Biochemist: How does an antibody grip a site where greasy side chains sit among polar groups that shed water only at a price? Our target is an NTF2 fold domain-containing protein from Burkholderiales.

Target: MEISNIVHSEKMAAELAEVYIANIYGQKAAERQKPYLVTQVDGYWQVIGGMHKRQLGGTFEIHIAKDDGSILQLIHSR

Starting Fv: VH: EVQLVESGGGLVQPGGSLRLSCAASGFTFSSYSMSWVRQAPGKGLEWVATIYTSRGSTYYLDSVKGRFTISRDSSKNTLYLQMNSLRAEDTAVYYCAPNRHSRFAYWGQGTLVTVSS VL: DIQMTQSPSSLSASVGDRVTITCKASQNVYKLVAWYQQKPGKAPKTLIYLASRLHTGVPSRFSGSGSGTDFTLTISSLQPEDFATYFCLQSLAYPYTFGQGTKVEIK

The predicted pose of the binder on its target:
């Protein structure tokens, strides 16, 4: 079953990205990369974690489908 | 319409170097990441490295970090893999494979690298 | 690293058979699984991505299902051109990892 355009705003894309990143890499990783950079692309949202001084590891980049909120691609710099 | 032509493979001794090339056409590079995937003779597939064409970020299999460098020349739509300090376990067919939406959407024909004394 | 374990390693089947290949991830990979077909001496071909989406040009007898850790590739009615080796791939996290492959042979 599919309902289209579920992720209809930058705010929703950022919130959903936070949930995914927290589940995959931990709550601390999601929090310390805020604020997120959100870019609208045809068919999906690109959400990129921010660099913070004292941050260890890389930043995330996640592509979230506008239609259903599913992960299309996940990239994590080390 | 999509064309991916790998070249630069060959026979090399352990410790040697090779540079692989993949000439690409028929798709918009900024929409894809570019990857190398290898296959040892009679074995399965192994991801080696990825470069994101829009950002230039690179990622490597741990066993090749520090020895292999993935790069591209945007003016020639060409992907490269510089392979230094080659080891016998690097022997494989190397495929050029653009990635989008969590799959390798296209595959080249592969180029064989043999590392042997 | 995320391990992808395919079952079976090989199978024998006849033209017209329904074939099912499974792939189990060592951790949740959501739907970030793709399936590839490879014939001897040839480059792989992409069949399925995002667990269940059919890649352009792939016959509808191929289908994929699953999410989380358990994934299935199904060939509804095996054709002569389908005798090949099949690989799953996870792309949730680097290193991207393939299953070990499943060889489908003529019975």
């Amino acid at each position: 079953m599919e309902i289209s355009n579920i992720v209809h705003s930058e705010k929703m894309a950022a919130e959903l990205a936070e949930v995914y990143i927290a589940n995959i890499y931990g709550q601390k990783a999601a929090e310390r990369q805020k604020p997120y950079l959100v870019t609208q692309v045809d068919g999906y949202w690109q959400v990129i974690g921010g660099m913070h001084k004292r941050q260890l590891g890389g930043t995330f980049e996640i592509h979230i489908a506008k239609d259903d909120g599913s992960i299309l691609q996940l990239i994590h710099s080390r | 319409e999509v064309q991916l032509v790998e070249s630069g493979g060959g026979l090399v001794q352990p410790g040697g170097s090779l540079r692989l090339s993949c000439a690409a056409s028929g798709f918009t590079f900024s929409s894809y990441s570019m990857s190398w995937v290898r296959q040892a003779p009679g074995k399965g597939l192994e991801w080696v490295a990825t470069i994101y064409t829009s950002r230039g970020s690179t990622y490597y299999l741990d066993s090749v970090k520090g020895r292999f460098t993935i790069s591209r020349d945007s003016s020639k739509n060409t992907l490269y893999l510089q392979m230094n300090s080659l080891r016998a376990e690097d022997t494989a067919v190397y495929y050029c494979a653009p990635n989008r939406h969590s799959r390798f959407a296209y595959w080249g024909q592969g180029t064989l690298v043999t590392v042997s004394s | 690293d995320i391990q992808m374990t395919q079952s079976p390693s090989s199978l024998s089947a006849s033209v017209g058979d329904r074939v099912t290949i499974t792939c189990k991830a060592s951790q949740n990979v959501y739907k970030l699984v793709a399936w590839y077909q490879q014939k001897p001496g040839k480059a792989p071909k992409t069949l399925i991505y995002l667990a269940s989406r059919l890649h352009t040009g792939v016959p509808s007898r191929f289908s994929g299902s699953g999410s989380g850790t358990d994934f299935t590739l199904t060939i509804s009615s095996l054709q002569p051109e389908d005798f090949a080796t099949y690989f799953c791939l996870q792309s949730l996290a680097y290193p991207y990892t393939f299953g070990q492959g499943t060889k489908v042979e003529i019975k």

Structural biologist: It needs both close packing and hydrogen bonds. Every structure and binding effect here is computed, not measured. Numbering is sequential along each chain, and residues without a VH or VL label are the target's.

Biochemist: The first step takes VH arginine 100 to lysine, VL tyrosine 30 to lysine, VL leucine 92 to phenylalanine and VL tyrosine 94 to arginine. VL Tyr30 packs against Tyr20, Ile24 and Ile71, and VL Leu92 against Leu74; the others only graze the target. Help, hindrance or neither?

Structural biologist: A large predicted hindrance, with no reliable pose. Charge on that greasy patch may hurt, but no edit is isolated.

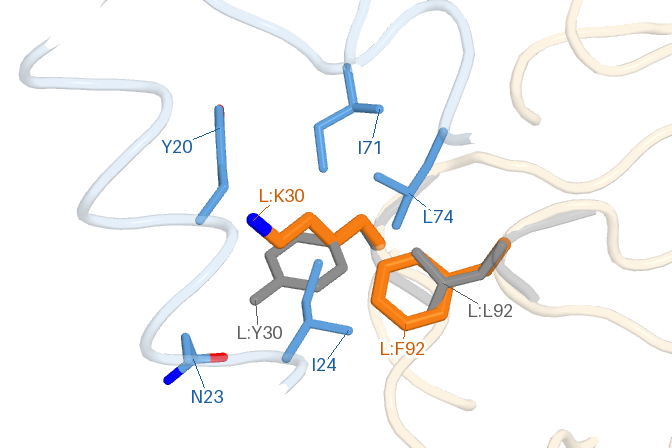
VL tyrosine 30 to lysine and leucine 92 to phenylalanine, overlaid on the earlier pose near Tyr20, Ile24 and Leu74, with old side chains gray, new ones orange and target residues blue. Dashes in these pictures mark polar contacts in a single prediction; the text follows the consensus of the predictions, so the two can differ.

Biochemist: Next, VH serine 102 to phenylalanine, with VL tyrosine 30 to leucine. The serine hydrogen-bonds to Gln73 and the Leu72 backbone. Tighter or looser?

Structural biologist: Far looser, by prediction, and no convincing pose emerges. Phenylalanine lacks the hydroxyl and may crowd the strand, though either edit could be responsible.

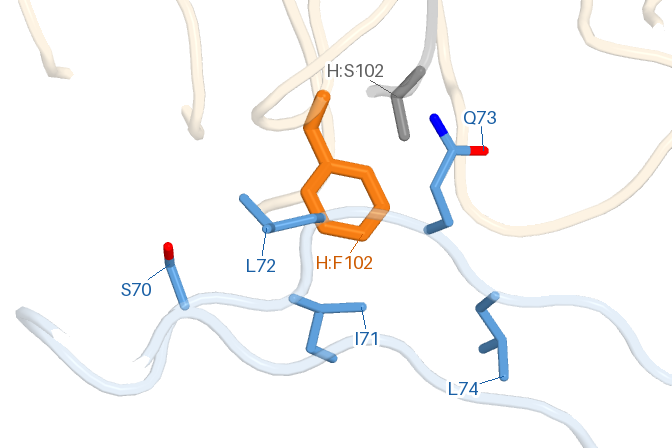
VH serine 102 to phenylalanine, beside Leu72 and Gln73.

Biochemist: VL Leu50 rests on Leu72. Does VL leucine 50 to phenylalanine cost us anything?

Structural biologist: Yes, much of the predicted binding, and the pose becomes uncertain. A rigid ring probably fits badly here.

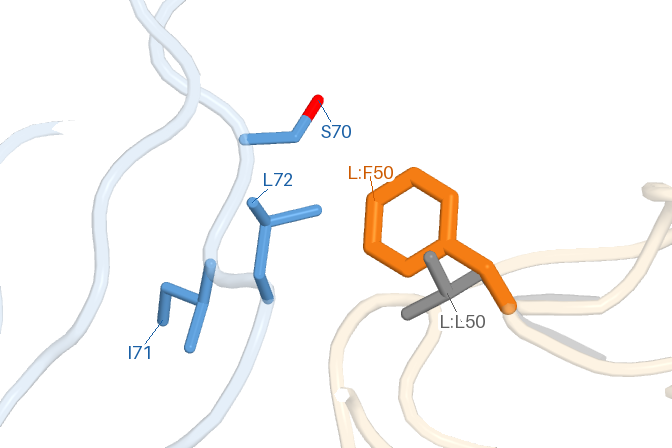
VL leucine 50 to phenylalanine, near Leu72.

Biochemist: Now, in VL, serine 91 to threonine, leucine 92 to phenylalanine, tyrosine 94 to methionine and tyrosine 96 to valine. Only the leucine packs firmly, on Leu74. Bad news?

Structural biologist: Neutral news in the model, so we keep the starting design. VL Phe92 adds Ile24, but VH Arg55 loses its salt bridge to Glu61; gains and losses may cancel.

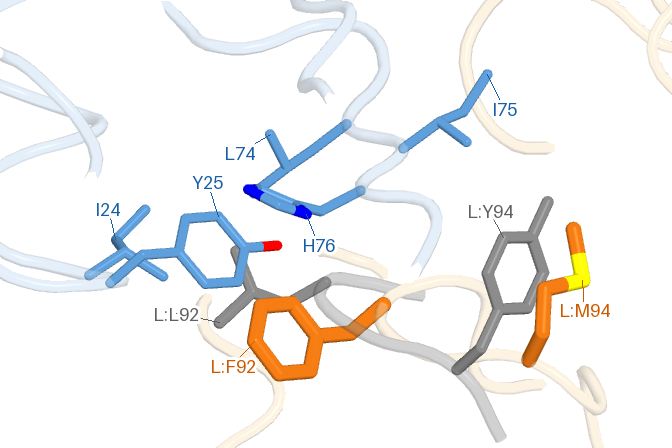
VL leucine 92 to phenylalanine and tyrosine 94 to methionine, near Ile24, Leu74 and His76.

Biochemist: VH His101 lies against Leu72, its backbone bonded to Gln73. Your estimate for VH histidine 101 to tyrosine?

Structural biologist: It likely improves binding, and becomes the best design so far. Tyrosine keeps those contacts and reaches Tyr44, presumably burying more surface with its larger ring.

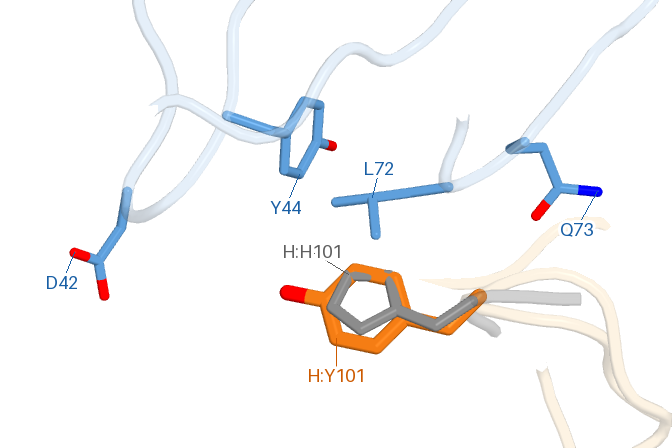
VH histidine 101 to tyrosine, with Tyr44, Leu72 and Gln73.

Biochemist: Take VH tyrosine 52 to threonine and VL tyrosine 94 to threonine. The former packs on Ile75; the latter brushes Ile75, His76 and Arg78. A stronger binder?

Structural biologist: Yes, predicted stronger, and both carry forward. The pose shifts: VH Thr52 retains Ile75, VL Thr94 bonds to the His76 backbone, and VH Thr53 to Gln46 and Glu61. Smaller side chains may allow a closer approach.

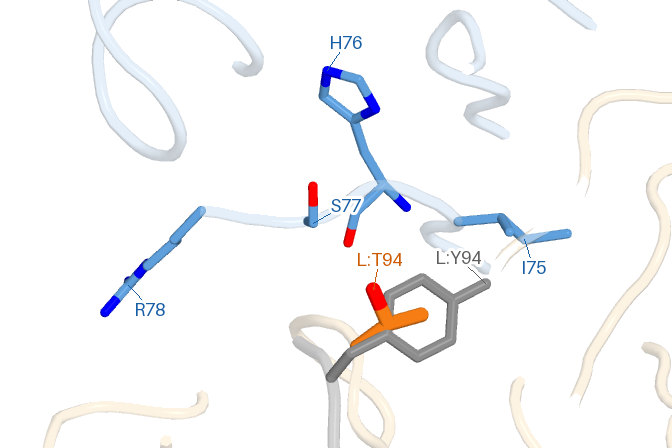
VL tyrosine 94 to threonine, beside Ile75, His76 and Arg78.

Biochemist: Your verdict on VL leucine 50 to aspartate, at the Leu72 contact?

Structural biologist: A major hindrance, as modelled. The aspartate finds no lasting partner and the pose moves. A carboxylate presumably cannot replace leucine's hydrophobic fit.

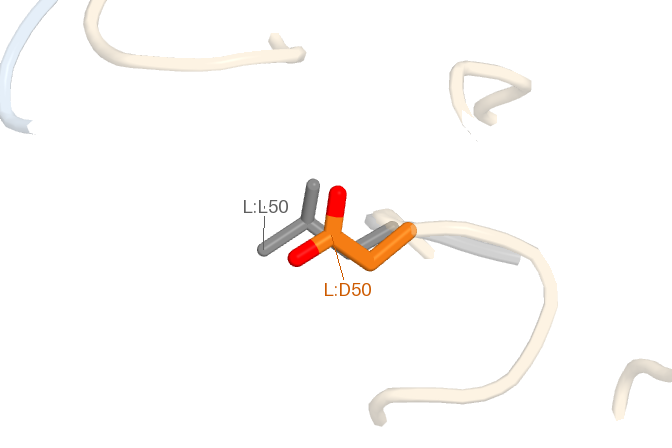
VL leucine 50 to aspartate, with the old binder overlaid on the new pose and no target residue near enough to draw.

Biochemist: Then VH arginine 55 to glycine, VH asparagine 99 to glutamine, VL leucine 92 to valine and VL alanine 93 to valine. The arginine now contacts Leu37 and Gly49, the leucine Ile24 and Tyr25; the others make glancing contact. Tighter or looser?

Structural biologist: Tighter in the prediction, making this the best design so far. VH Gly55 lets go and VL Val92 keeps a backbone bond to Tyr25. VH Gln99 packs on Gln73, and VL Val93 on Tyr25, Ser77 and Arg78. Filling those gaps plausibly helps, though credit cannot be divided.

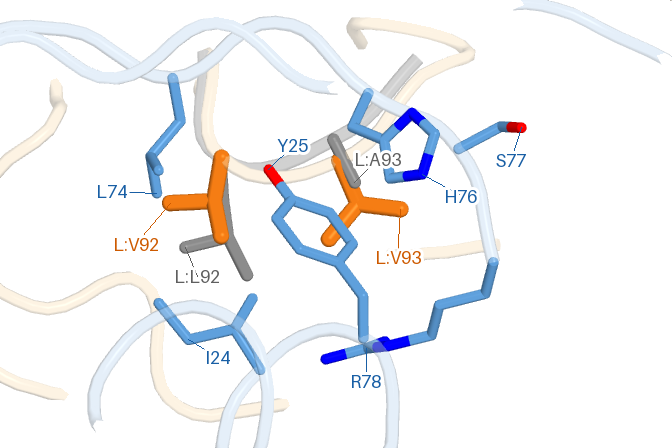
VL leucine 92 to valine and alanine 93 to valine, near Tyr25, Ser77 and Arg78.

Biochemist: Consider VH tyrosine 59 to aspartate, VH tyrosine 101 to proline, VL leucine 50 to phenylalanine and VL tyrosine 96 to phenylalanine. Respectively, these cover Gly58 and Ile75 through Ser77, pack on Tyr44 and Leu72, touch Leu72, and bond to the Leu74 backbone. Any cost?

Structural biologist: Yes, a heavy predicted loss, with a shifted pose. VH Asp59 hardly reaches the target, VH Pro101 misses Tyr44, VL Phe50 disengages, and VL Phe96 trades its bond for packing on Ile75. Any could contribute.

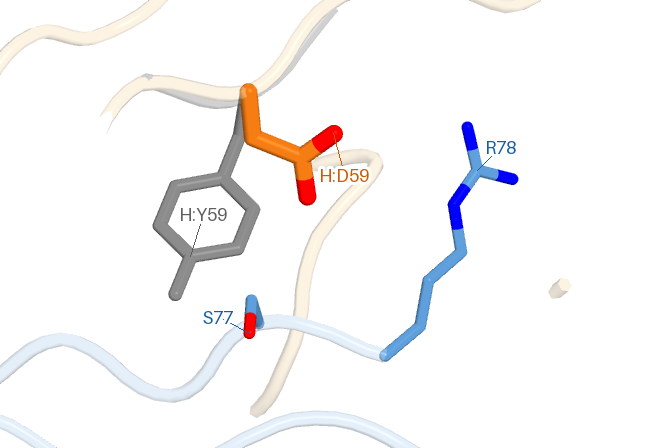
VH tyrosine 59 to aspartate near Ser77 and Arg78, with the old binder overlaid on the new pose.

Biochemist: VH Thr53 bonds to Glu61, and VL Val93 sits against Tyr25, Ser77 and Arg78. Are VH threonine 53 to asparagine and VL valine 93 to glycine bad news?

Structural biologist: Yes, predicted binding suffers. The asparagine switches to Gln46, and glycine has no side chain to pack; both losses may matter.

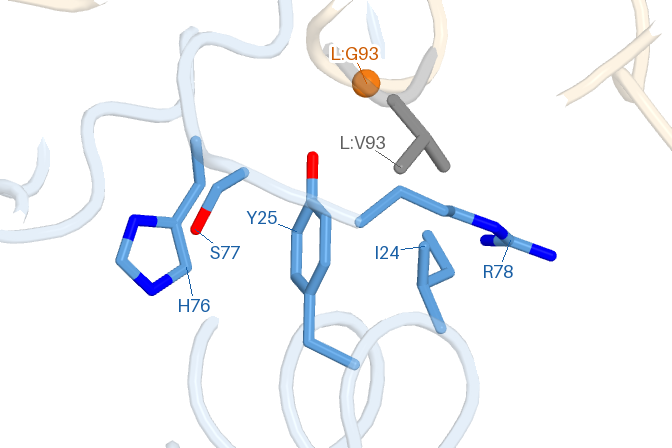
VL valine 93 to glycine, near Tyr25, Ser77 and Arg78.

Biochemist: Estimate VH serine 33 to arginine with VL tyrosine 30 to histidine, VL leucine 50 to valine and VL threonine 94 to aspartate. They currently engage Gln73, Ile24, Leu72 and His76, respectively.

Structural biologist: That likely impairs binding severely. Without a trustworthy pose, contacts cannot tell us why.

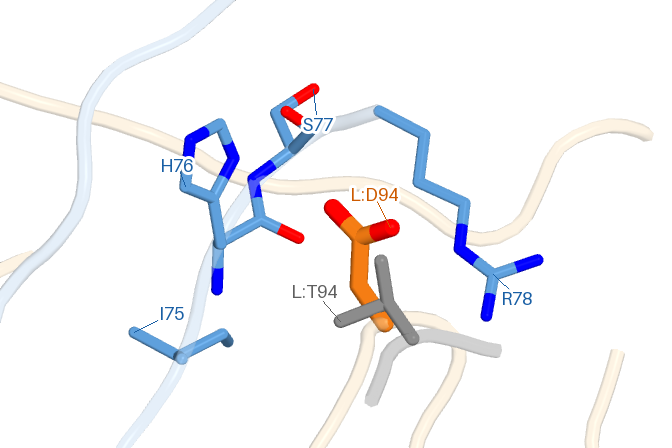
VL threonine 94 to aspartate, near His76 and Arg78.

Biochemist: What about VH serine 57 to isoleucine, VH tyrosine 59 to threonine, VH tyrosine 101 to alanine and VL leucine 50 to phenylalanine? The serine bonds to Thr59; the rest pack on Ile75, Tyr44 and Leu72, among others. Stronger?

Structural biologist: No, predicted far weaker, with no dependable pose. Losing both rings may hurt, but the phenylalanine was already damaging alone.

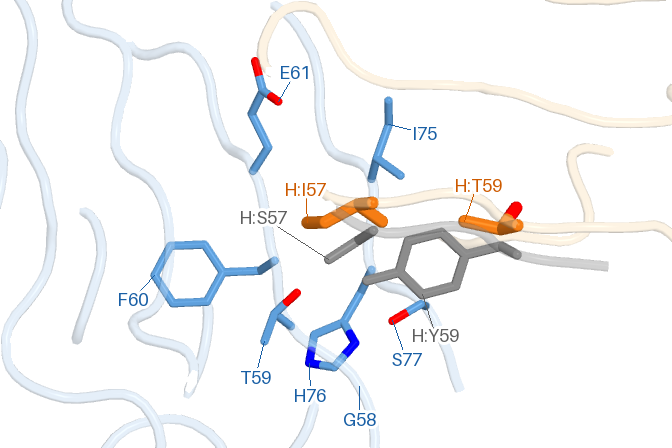
VH tyrosine 59 to threonine and serine 57 to isoleucine, near Thr59, Ile75 and His76.

Biochemist: VH serine 102 to asparagine and VL tyrosine 96 to glycine alter residues bonded to the Leu72 and Leu74 backbones. Help or hindrance?

Structural biologist: A big computed hindrance. The asparagine leaves Leu72 for Leu74, and the glycine loses contact. The original hydroxyls probably suit this strand better.

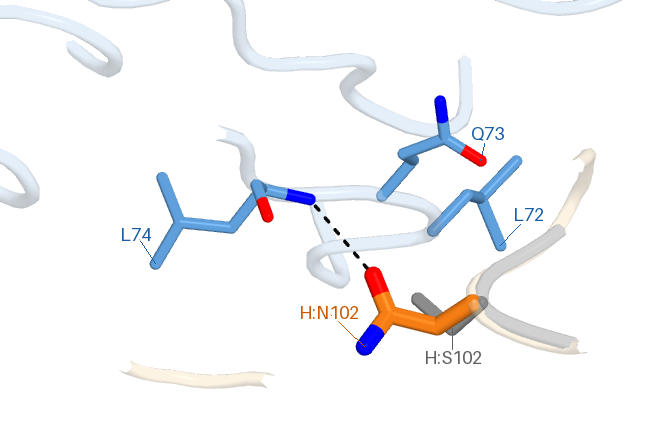
VH serine 102 to asparagine, along Leu72, Gln73 and Leu74.

Biochemist: Tighter or looser after VH serine 57 to valine and VL valine 92 to isoleucine? They hydrogen-bond to Thr59 and Tyr25, respectively.

Structural biologist: Looser, the model says. The isoleucine gains Ile24 and Leu74, but VH Val57 loses the Thr59 bonds, and VL Val93 slips off Ser77 and Arg78. The added packing apparently cannot compensate.

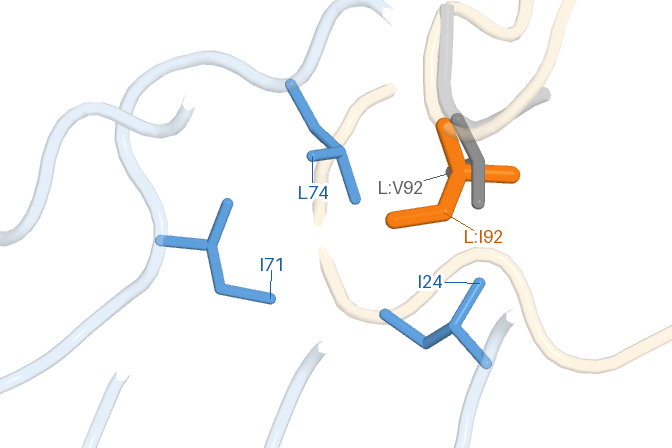
VL valine 92 to isoleucine, near Ile24 and Leu74.

Biochemist: VH Thr52 packs on Ile75. Does reverting VH threonine 52 to tyrosine cost anything?

Structural biologist: Yes, predicted binding drops. The ring adds contacts from Thr59 through Glu61, yet VH Thr53 loses its side-chain bond to Glu61. Bulk may displace a well-placed neighbor.

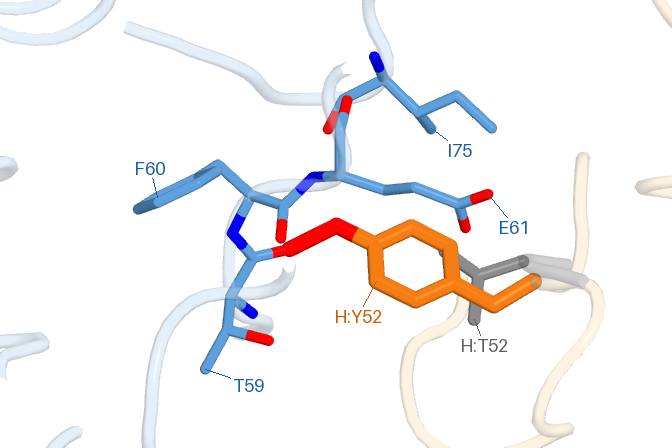
VH threonine 52 to tyrosine, beside Thr59, Phe60, Glu61 and Ile75.

Biochemist: Which design is best overall?

Structural biologist: The one from step eight, which also carries the edits of steps five and six. It is predicted to bind far better than the start, with a confidently modelled interface.

Final Fv: VH: EVQLVESGGGLVQPGGSLRLSCAASGFTFSSYSMSWVRQAPGKGLEWVATITTSGGSTYYLDSVKGRFTISRDSSKNTLYLQMNSLRAEDTAVYYCAPQRYSRFAYWGQGTLVTVSS VL: DIQMTQSPSSLSASVGDRVTITCKASQNVYKLVAWYQQKPGKAPKTLIYLASRLHTGVPSRFSGSGSGTDFTLTISSLQPEDFATYFCLQSVVTPYTFGQGTKVEIK

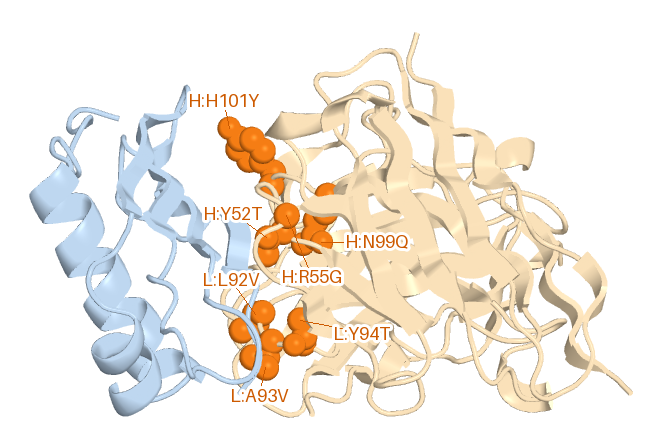
The final complex, target pale blue and binder pale orange, with side chains changed from the start as orange spheres.

Biochemist: So what does this target want?

Structural biologist: The predictions favor hydrogen bonds along the stretch from Leu72 to His76, from VH Ser102, VL Tyr96 and VL Thr94, with small hydroxyl residues at VH 53 and 57 for Glu61 and Thr59. Around these, they favor tyrosine at VH 101 against Tyr44, leucine at VL 50 against Leu72 and compact threonine at VH 52 against Ile75. VH Tyr59, VL Tyr30 and VL Val93 also look worth keeping, though they changed only in combinations. Avoid a ring or negative charge at VL 50, bulk at VH 52, and, more tentatively, trading those hydroxyls for extra packing.